# Reading a minibinder's interface with L-dopachrome isomerase

The target is L-dopachrome isomerase from Oppiidae.

Target sequence: MPILQVYTTLARSQIPARFATNTAQLLSKLLNKPIKAMTICVNSDQIIYHGLNPGIGAPASLSTLQNIGKMSADLNRTATQELSKHFETELGIKPTDSKFVFIEITGDQLGLRGQLRSDFP

Starting binder: SKEILRKSRGLPEIPEKDLSPPLLDMLNDMREIAKDDDPKIEYIFKIYKDGENYILTAYNVNKGYITQAFLLDKDGNILKSEKLTAKDNQ

The two are predicted to dock like this:
């Protein structure tokens, strides 16, 4: 049950209607998990400062990906590359203006249907 | 405890085609949740009628026994659940 939270400087109107669905399709492939297991939250109109690239008014993003399972450096490297390319194509955000945090969680740290993920098969 | 499993063995199974929408939704959610953990593990999920309530069993094909059982209300909400061992299935 992966969770992606996207924060972007873009206005809501600048976010394509299918961005969340297309991102879920990409994550399904990257994580080898069903697309129905994905939760994507996109937060528009954010104030973002990237100290390495502090351009005022440039489109930017900051994202967290939470996943149950091993998040190796190799997986995270591939995910950063593919998500950055995807954000450039879909949002016009350059890879230098996108940052990702990868968080490995346990089934005891995710709630669904009033239970913990660890309560399900 | 293993009371849910023991009770299920005397109850009629509801075929998937006969499930109410909320019970079918719960069955399908169980399938998708299980694939999210390990797609190499095959499960068979079954639902039994238990008076005004229902029992859902998760049979782990790779282990060869029911590893979990759930007591459900008519709306598909989990009232109780059990994690089960091979010994519990005897």
């Amino acid at each position: 049950m992966p969770i992606l939270q996207v924060y972007t400087t873009l206005a809501r109107s600048q976010i394509p209607a299918r961005f969340a669905t297309n991102t879920a399709q990409l994550l399904s492939k990257l994580l080898n998990k069903p697309i129905k297991a994905m939760t994507i939250c996109v937060n528009s109109d954010q104030i973002i400062y990237h100290g390495l690239n502090p351009g005022i008014g440039a489109p930017a993003s900051l994202s967290t990906l939470q996943n149950i399972g091993k998040m190796s450096a190799d997986l995270n490297r591939t995910a950063t590359q593919e998500l950055s390319k995807h954000f450039e194509t879909e949002l016009g955000i350059k890879p230098t203006d996108s940052k990702f945090v990868f968080i490995e969680i346990t089934g005891d740290q995710l709630g669904l249907r009033g239970q913990l993920r660890s309560d399900f098969p | 405890s293993k009371e849910i499993l023991r009770k299920s063995r005397g109850l009629p199974e509801i075929p998937e085609k006969d499930l109410s929408p909320p019970l079918l939704d719960m069955l399908n959610d169980m399938r998708e949740i299980a694939k999210d953990d390990d797609p190499k593990i095959e499960y068979i999920f079954k639902i039994y009628k238990d008076g005004e309530n229902y029992i859902l069993t998760a049979y782990n094909v790779n282990k060869g026994y029911i590893t979990q059982a759930f007591l459900l209300d008519k709306d598909g909400n989990i009232l109780k659940s059990e994690k089960l061992t091979a010994k519990d299935n005897q």

Every verdict on binding here, like every structure, comes from prediction rather than measurement.

## Helix 2, the sheet and the target's tail

The first candidate is D37->Y, in the binder's helix 2, where aspartate only grazes target R117 and P121. With this swap built in, the target is predicted to find the binder about as good a partner as the parent, meaning the best design so far. Tyrosine grazes the same pair, so its ring apparently adds little.

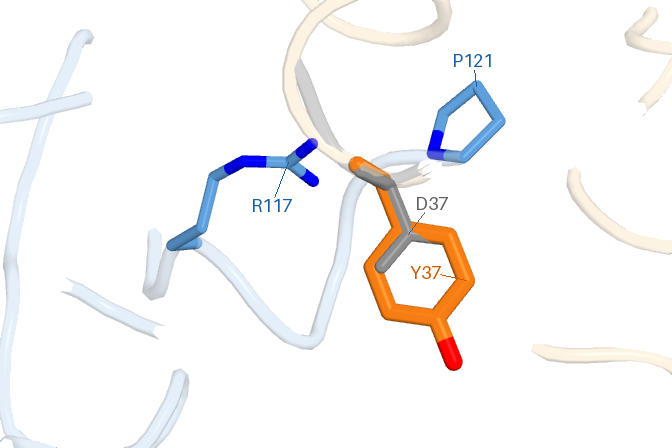
D37->Y beside target R117 and P121, with the old side chain gray, the new one orange and target residues blue. The close-ups each come from a single predicted structure, whose polar contacts are dashed; a bond that most other predictions lack is treated as absent in the text.

M26->R replaces a helix 2 methionine that rests against target R113. In the model, it appears to impair binding. No reliable bound arrangement emerges, though repulsion between the two arginines is a plausible cause.

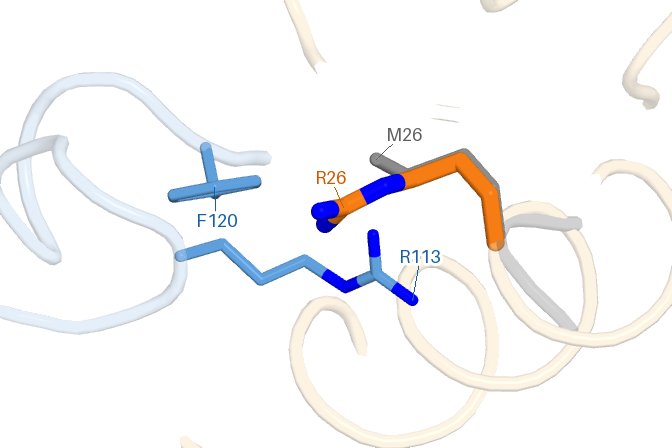
M26->R, laid onto the parent's pose, near target R113 and F120.

On strand 3, Q68->I removes a glutamine that hydrogen-bonds to the backbone of target D119 and touches P121. Carrying it, the binder probably binds much like the parent. Isoleucine lies against target F120 and P121, perhaps making up in nonpolar contact for the missing hydrogen bond.

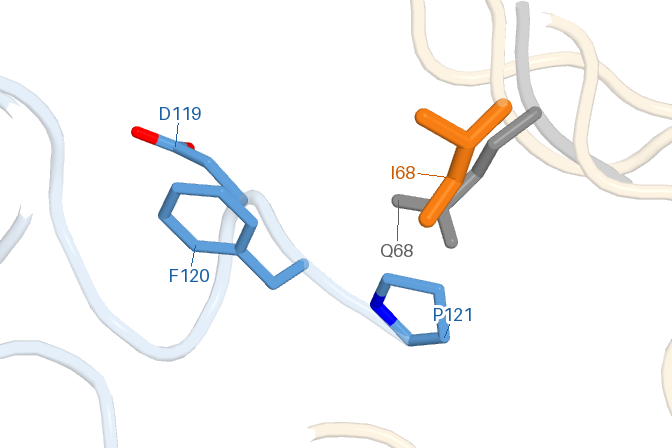
Q68->I with target D119, F120 and P121.

Q68->F puts a ring in place of that same glutamine. Modelled with the target, this candidate is seemingly no different as a binder. The ring meets target D119, F120 and P121, while binder I33 loses touch with target L112 and R117, so gains and losses may cancel.

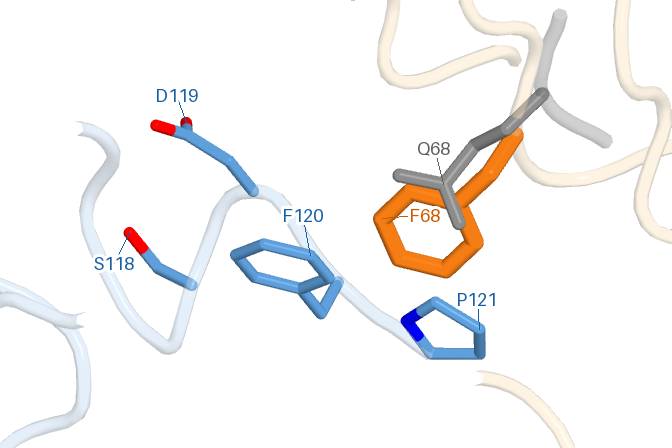
Q68->F with target S118, D119, F120 and P121.

I33->V/Y43->H changes two positions. Binder I33, in helix 2, nestles among target L112, R117 and F120, and Y43, on strand 1, touches target P121. With both swaps included, the binder is expected to underperform the parent. The complex cannot be placed with confidence. Smaller side chains may cover these residues less well, but neither swap can be blamed alone.

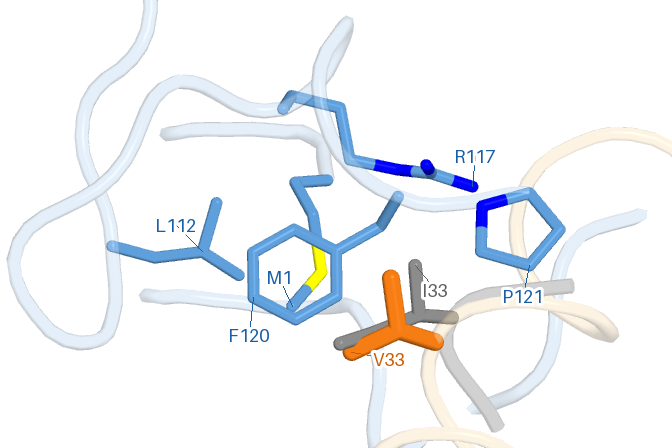
The I33->V half of the pair, with target M1, L112, R117, F120 and P121.

## The middle of helix 2

E32->F replaces a glutamate that leans on target K36. If it is engineered in, the target is predicted to find the binder a tighter partner, and this candidate becomes the parent. Phenylalanine spreads across target M1, P34, K36 and A37. Their nonpolar surfaces, including the lysine's carbon stem, likely suit a ring well enough to outweigh the polar links that binder D36 loses to target M1 and K33.

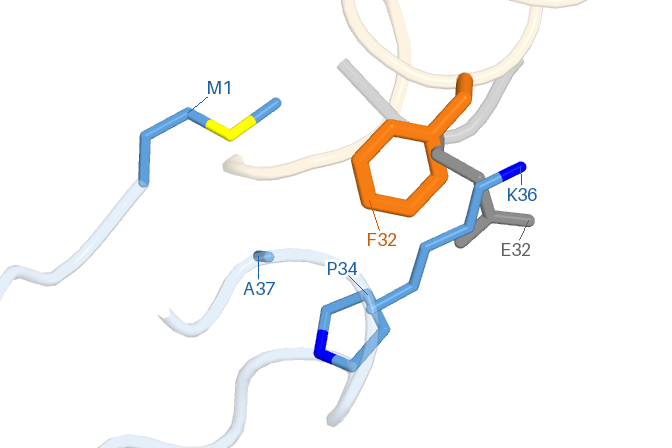
E32->F with target M1, P34, K36 and A37.

Next door, I33->L reshapes the side chain lying among target L112, R117 and F120. As modelled, the swap appears to enhance binding, and it is carried forward. Leucine keeps those contacts and a backbone hydrogen bond with R117, and also reaches target M1. Since the two side chains are the same size, the benefit probably comes from shape.

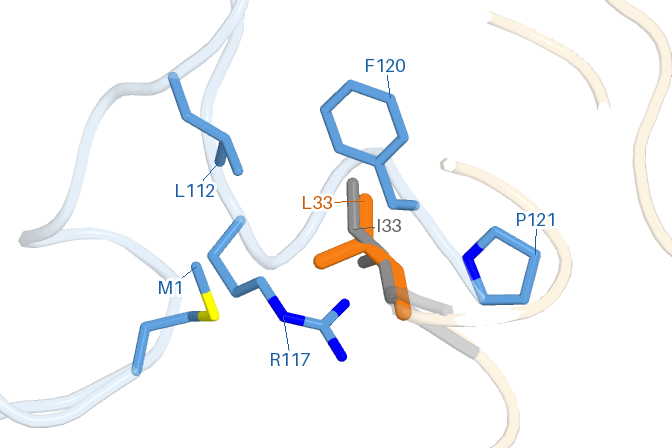
I33->L among target M1, L112, R117, F120 and P121.

## Around the target's arginines and S118

D29->Q takes the charge off a helix 2 residue that forms a salt bridge with target R113. With this swap, the binder is predicted to be far weaker than the parent. Glutamine still touches R113 and hydrogen-bonds to it, which suggests that the negative charge itself matters.

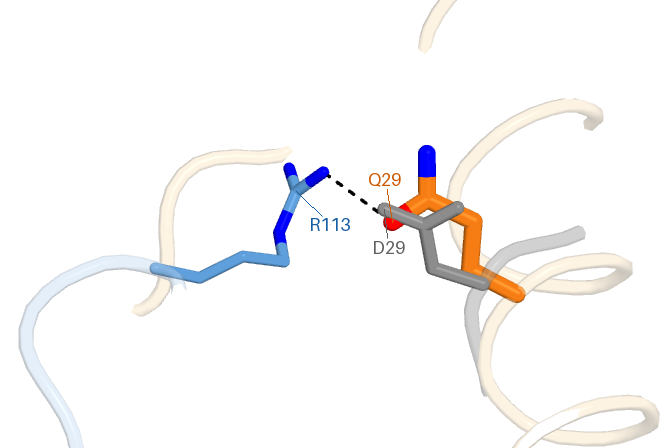
D29->Q facing target R113.

On strand 4, K83->I replaces a lysine hydrogen-bonded to the backbone of target S118. The modelled candidate is seemingly a weaker binder. Isoleucine's side chain cannot donate that bond and finds no lasting contact of its own. Binder D36 also loses its salt bridge with target R117, and either loss could contribute.

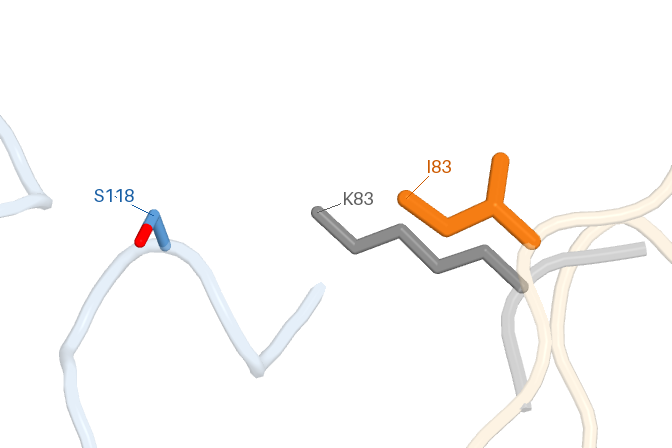
K83->I near target S118.

F32->R/F70->N removes two rings: binder F32 covers target P34, K36 and A37, while F70, on strand 3, just brushes target D119 and P121. As long as this pair is included, the binder is expected to fall far behind the parent. N70 gains a hydrogen bond to the backbone of target D119, but R32 hardly reaches even target K36. Trading a well-seated ring for a positive charge near lysine could explain the drop, although the pair leaves each swap's share unknown.

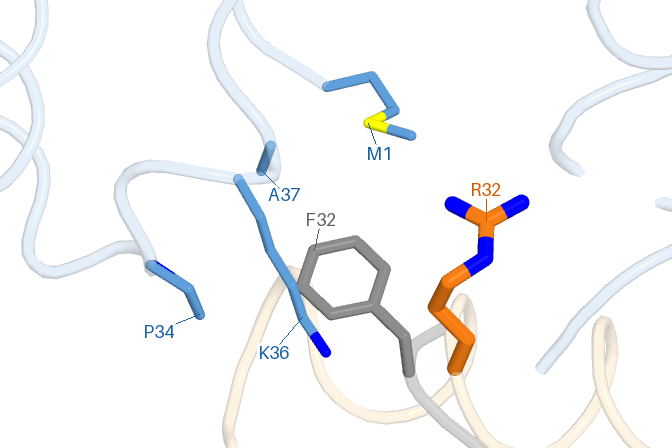
The F32->R half of the pair, with target M1, P34, K36 and A37.

M26->Q returns to the methionine against target R113. Given this swap, the target is predicted to find the binder a far looser partner. No dependable complex is available to inspect. Glutamine is neutral, so repulsion cannot explain both this and M26->R; a shared explanation would be that the position needs a nonpolar side chain.

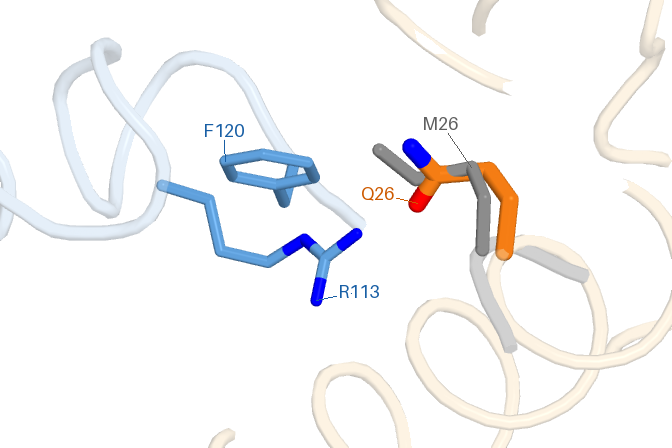
M26->Q near target R113 and F120.

D36->K reverses the charge of the helix 2 aspartate paired with target R117. The modelled reversal appears to impair binding. Lysine sits close to that arginine, presumably turning an attraction into a repulsion.

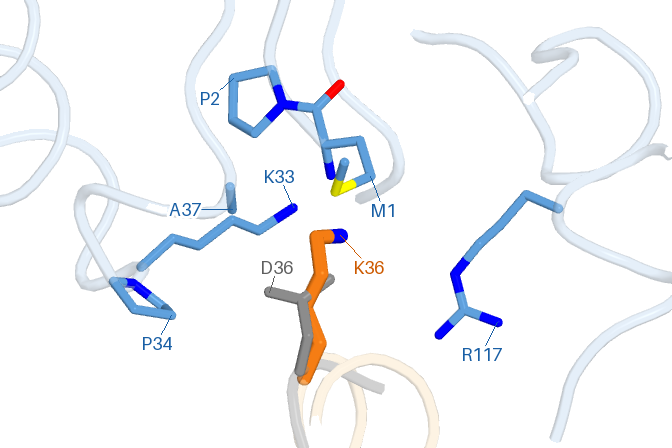
D36->K with target M1, P2, K33, P34, A37 and R117.

## Around target F120 and P121

I78->L alters a binder loop residue resting on target Q115 and F120. Carrying it, the binder is probably weaker than the parent, by prediction. Leucine keeps both contacts and adds a backbone hydrogen bond with Q115. Elsewhere binder Q68 parts from target P121 while other contacts form, so the contacts offer no clear explanation.

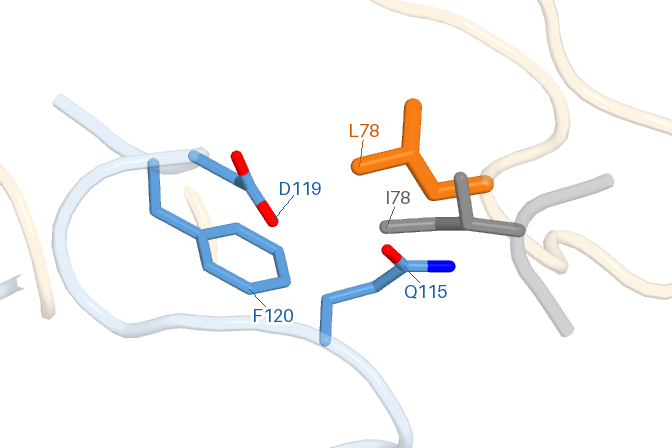
I78->L with target Q115, D119 and F120.

D37->Y comes up again, now in a parent whose aspartate lies against target P121. Modelled in complex, this candidate seems to bind about as well as that parent. Tyrosine once more only skims target R117 and P121, and binder D36 trades its salt bridge with target R117 for one with K33. Bulk alone seems to offer little here.

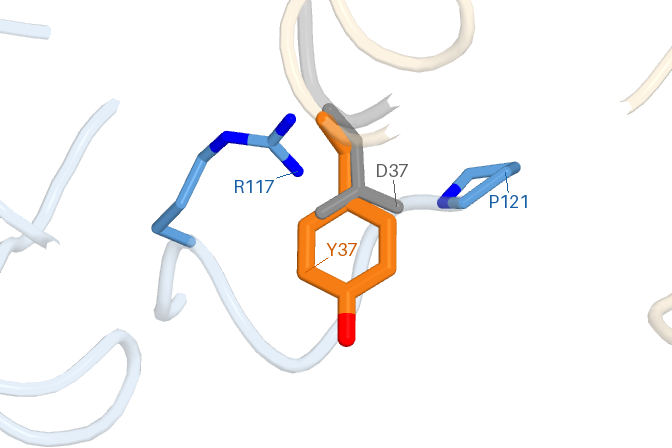
D37->Y near target R117 and P121.

F45->Y adds a hydroxyl to a strand 1 ring that sits against target P121. With it in place, the binder is expected to underperform the parent by a wide margin. Tyrosine scarcely meets the proline, and binder D36 loses its salt bridge with target R117. The site may lack room or a polar partner for the hydroxyl.

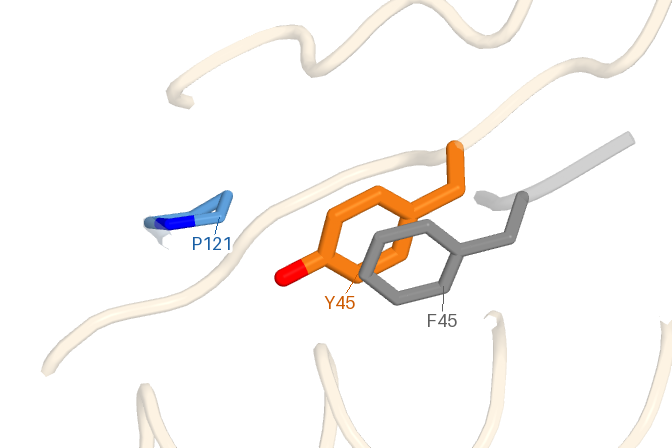
F45->Y beside target P121.

D37->R puts a long, positive side chain where aspartate touches target P121. If this swap is made, the target is predicted to find the binder a tighter partner, and it joins the parent. Arginine hydrogen-bonds to the backbone of target R117, F120 and P121, and binder D36 regains its salt bridge with target K33. Arginine's reach and multiple donors, which neither aspartate nor tyrosine matches, likely outweigh the nearby positive charge of target R117.

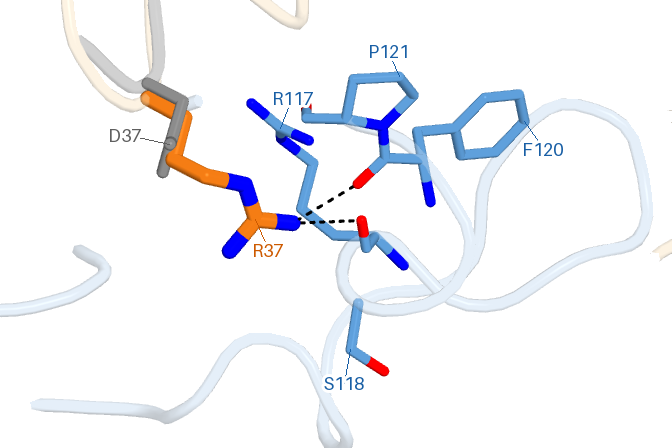
D37->R with target R117, S118, F120 and P121.

## Facing target R113 and D119

M26->I/S81->V changes the methionine against target R113 and a strand 4 serine that has no consistent target contact. Modelled together, the swaps appear to enhance binding, and both are kept. I26 holds on to target R113, in keeping with a nonpolar preference there. V81 meets target D119, and binder K83 exchanges its bond to target S118 for a salt bridge with D119. Either swap, or both, could supply the gain.

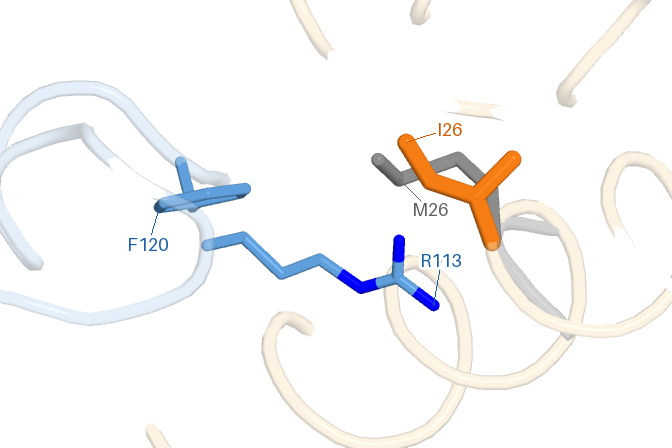
The M26->I half of the pair, with target R113 and F120.

## The whole interface

The best design overall carries M26->I/E32->F/I33->L/D37->R/S81->V. It is predicted to bind far better than the start, with a confidently modelled interface.

Final binder: SKEILRKSRGLPEIPEKDLSPPLLDILNDMRFLAKDRDPKIEYIFKIYKDGENYILTAYNVNKGYITQAFLLDKDGNILKVEKLTAKDNQ

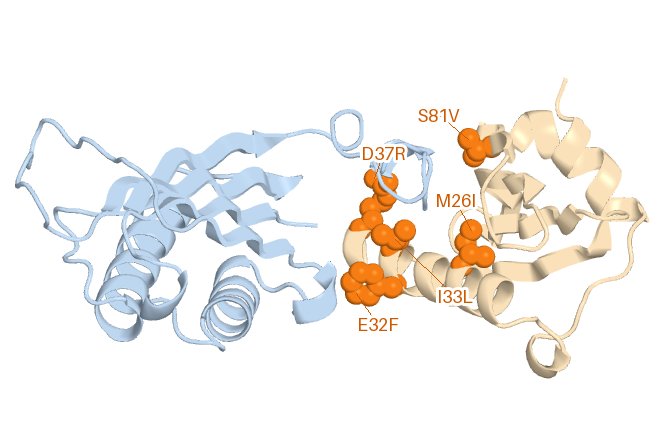
The final complex, with the target pale blue, the binder pale orange and side chains that differ from the start as orange spheres.

The predictions favor a nonpolar face on binder helix 2: methionine or isoleucine at 26 against target R113, phenylalanine at 32 over target P34, K36 and A37, and leucine at 33 among target M1, L112, R117 and F120. Around that face, they favor binder aspartates at 29 and 36 to pair with target R113 and R117, and arginine at 37 to hydrogen-bond to the backbone of the target's tail.

Beyond the helix, they favor keeping binder F45 against target P121, I78 against target Q115 and F120, and K83 within reach of target S118 or D119. Binder position 68 is more forgiving, accepting glutamine, isoleucine or phenylalanine.

The single swaps they penalize most are glutamine at 26, loss of the charge at 29 and a hydroxyl at 45. They also disfavor arginine at 26, lysine at 36, leucine at 78 and isoleucine at 83. Near this target's arginines, an added positive charge seems worthwhile only where it finds hydrogen-bond partners of its own.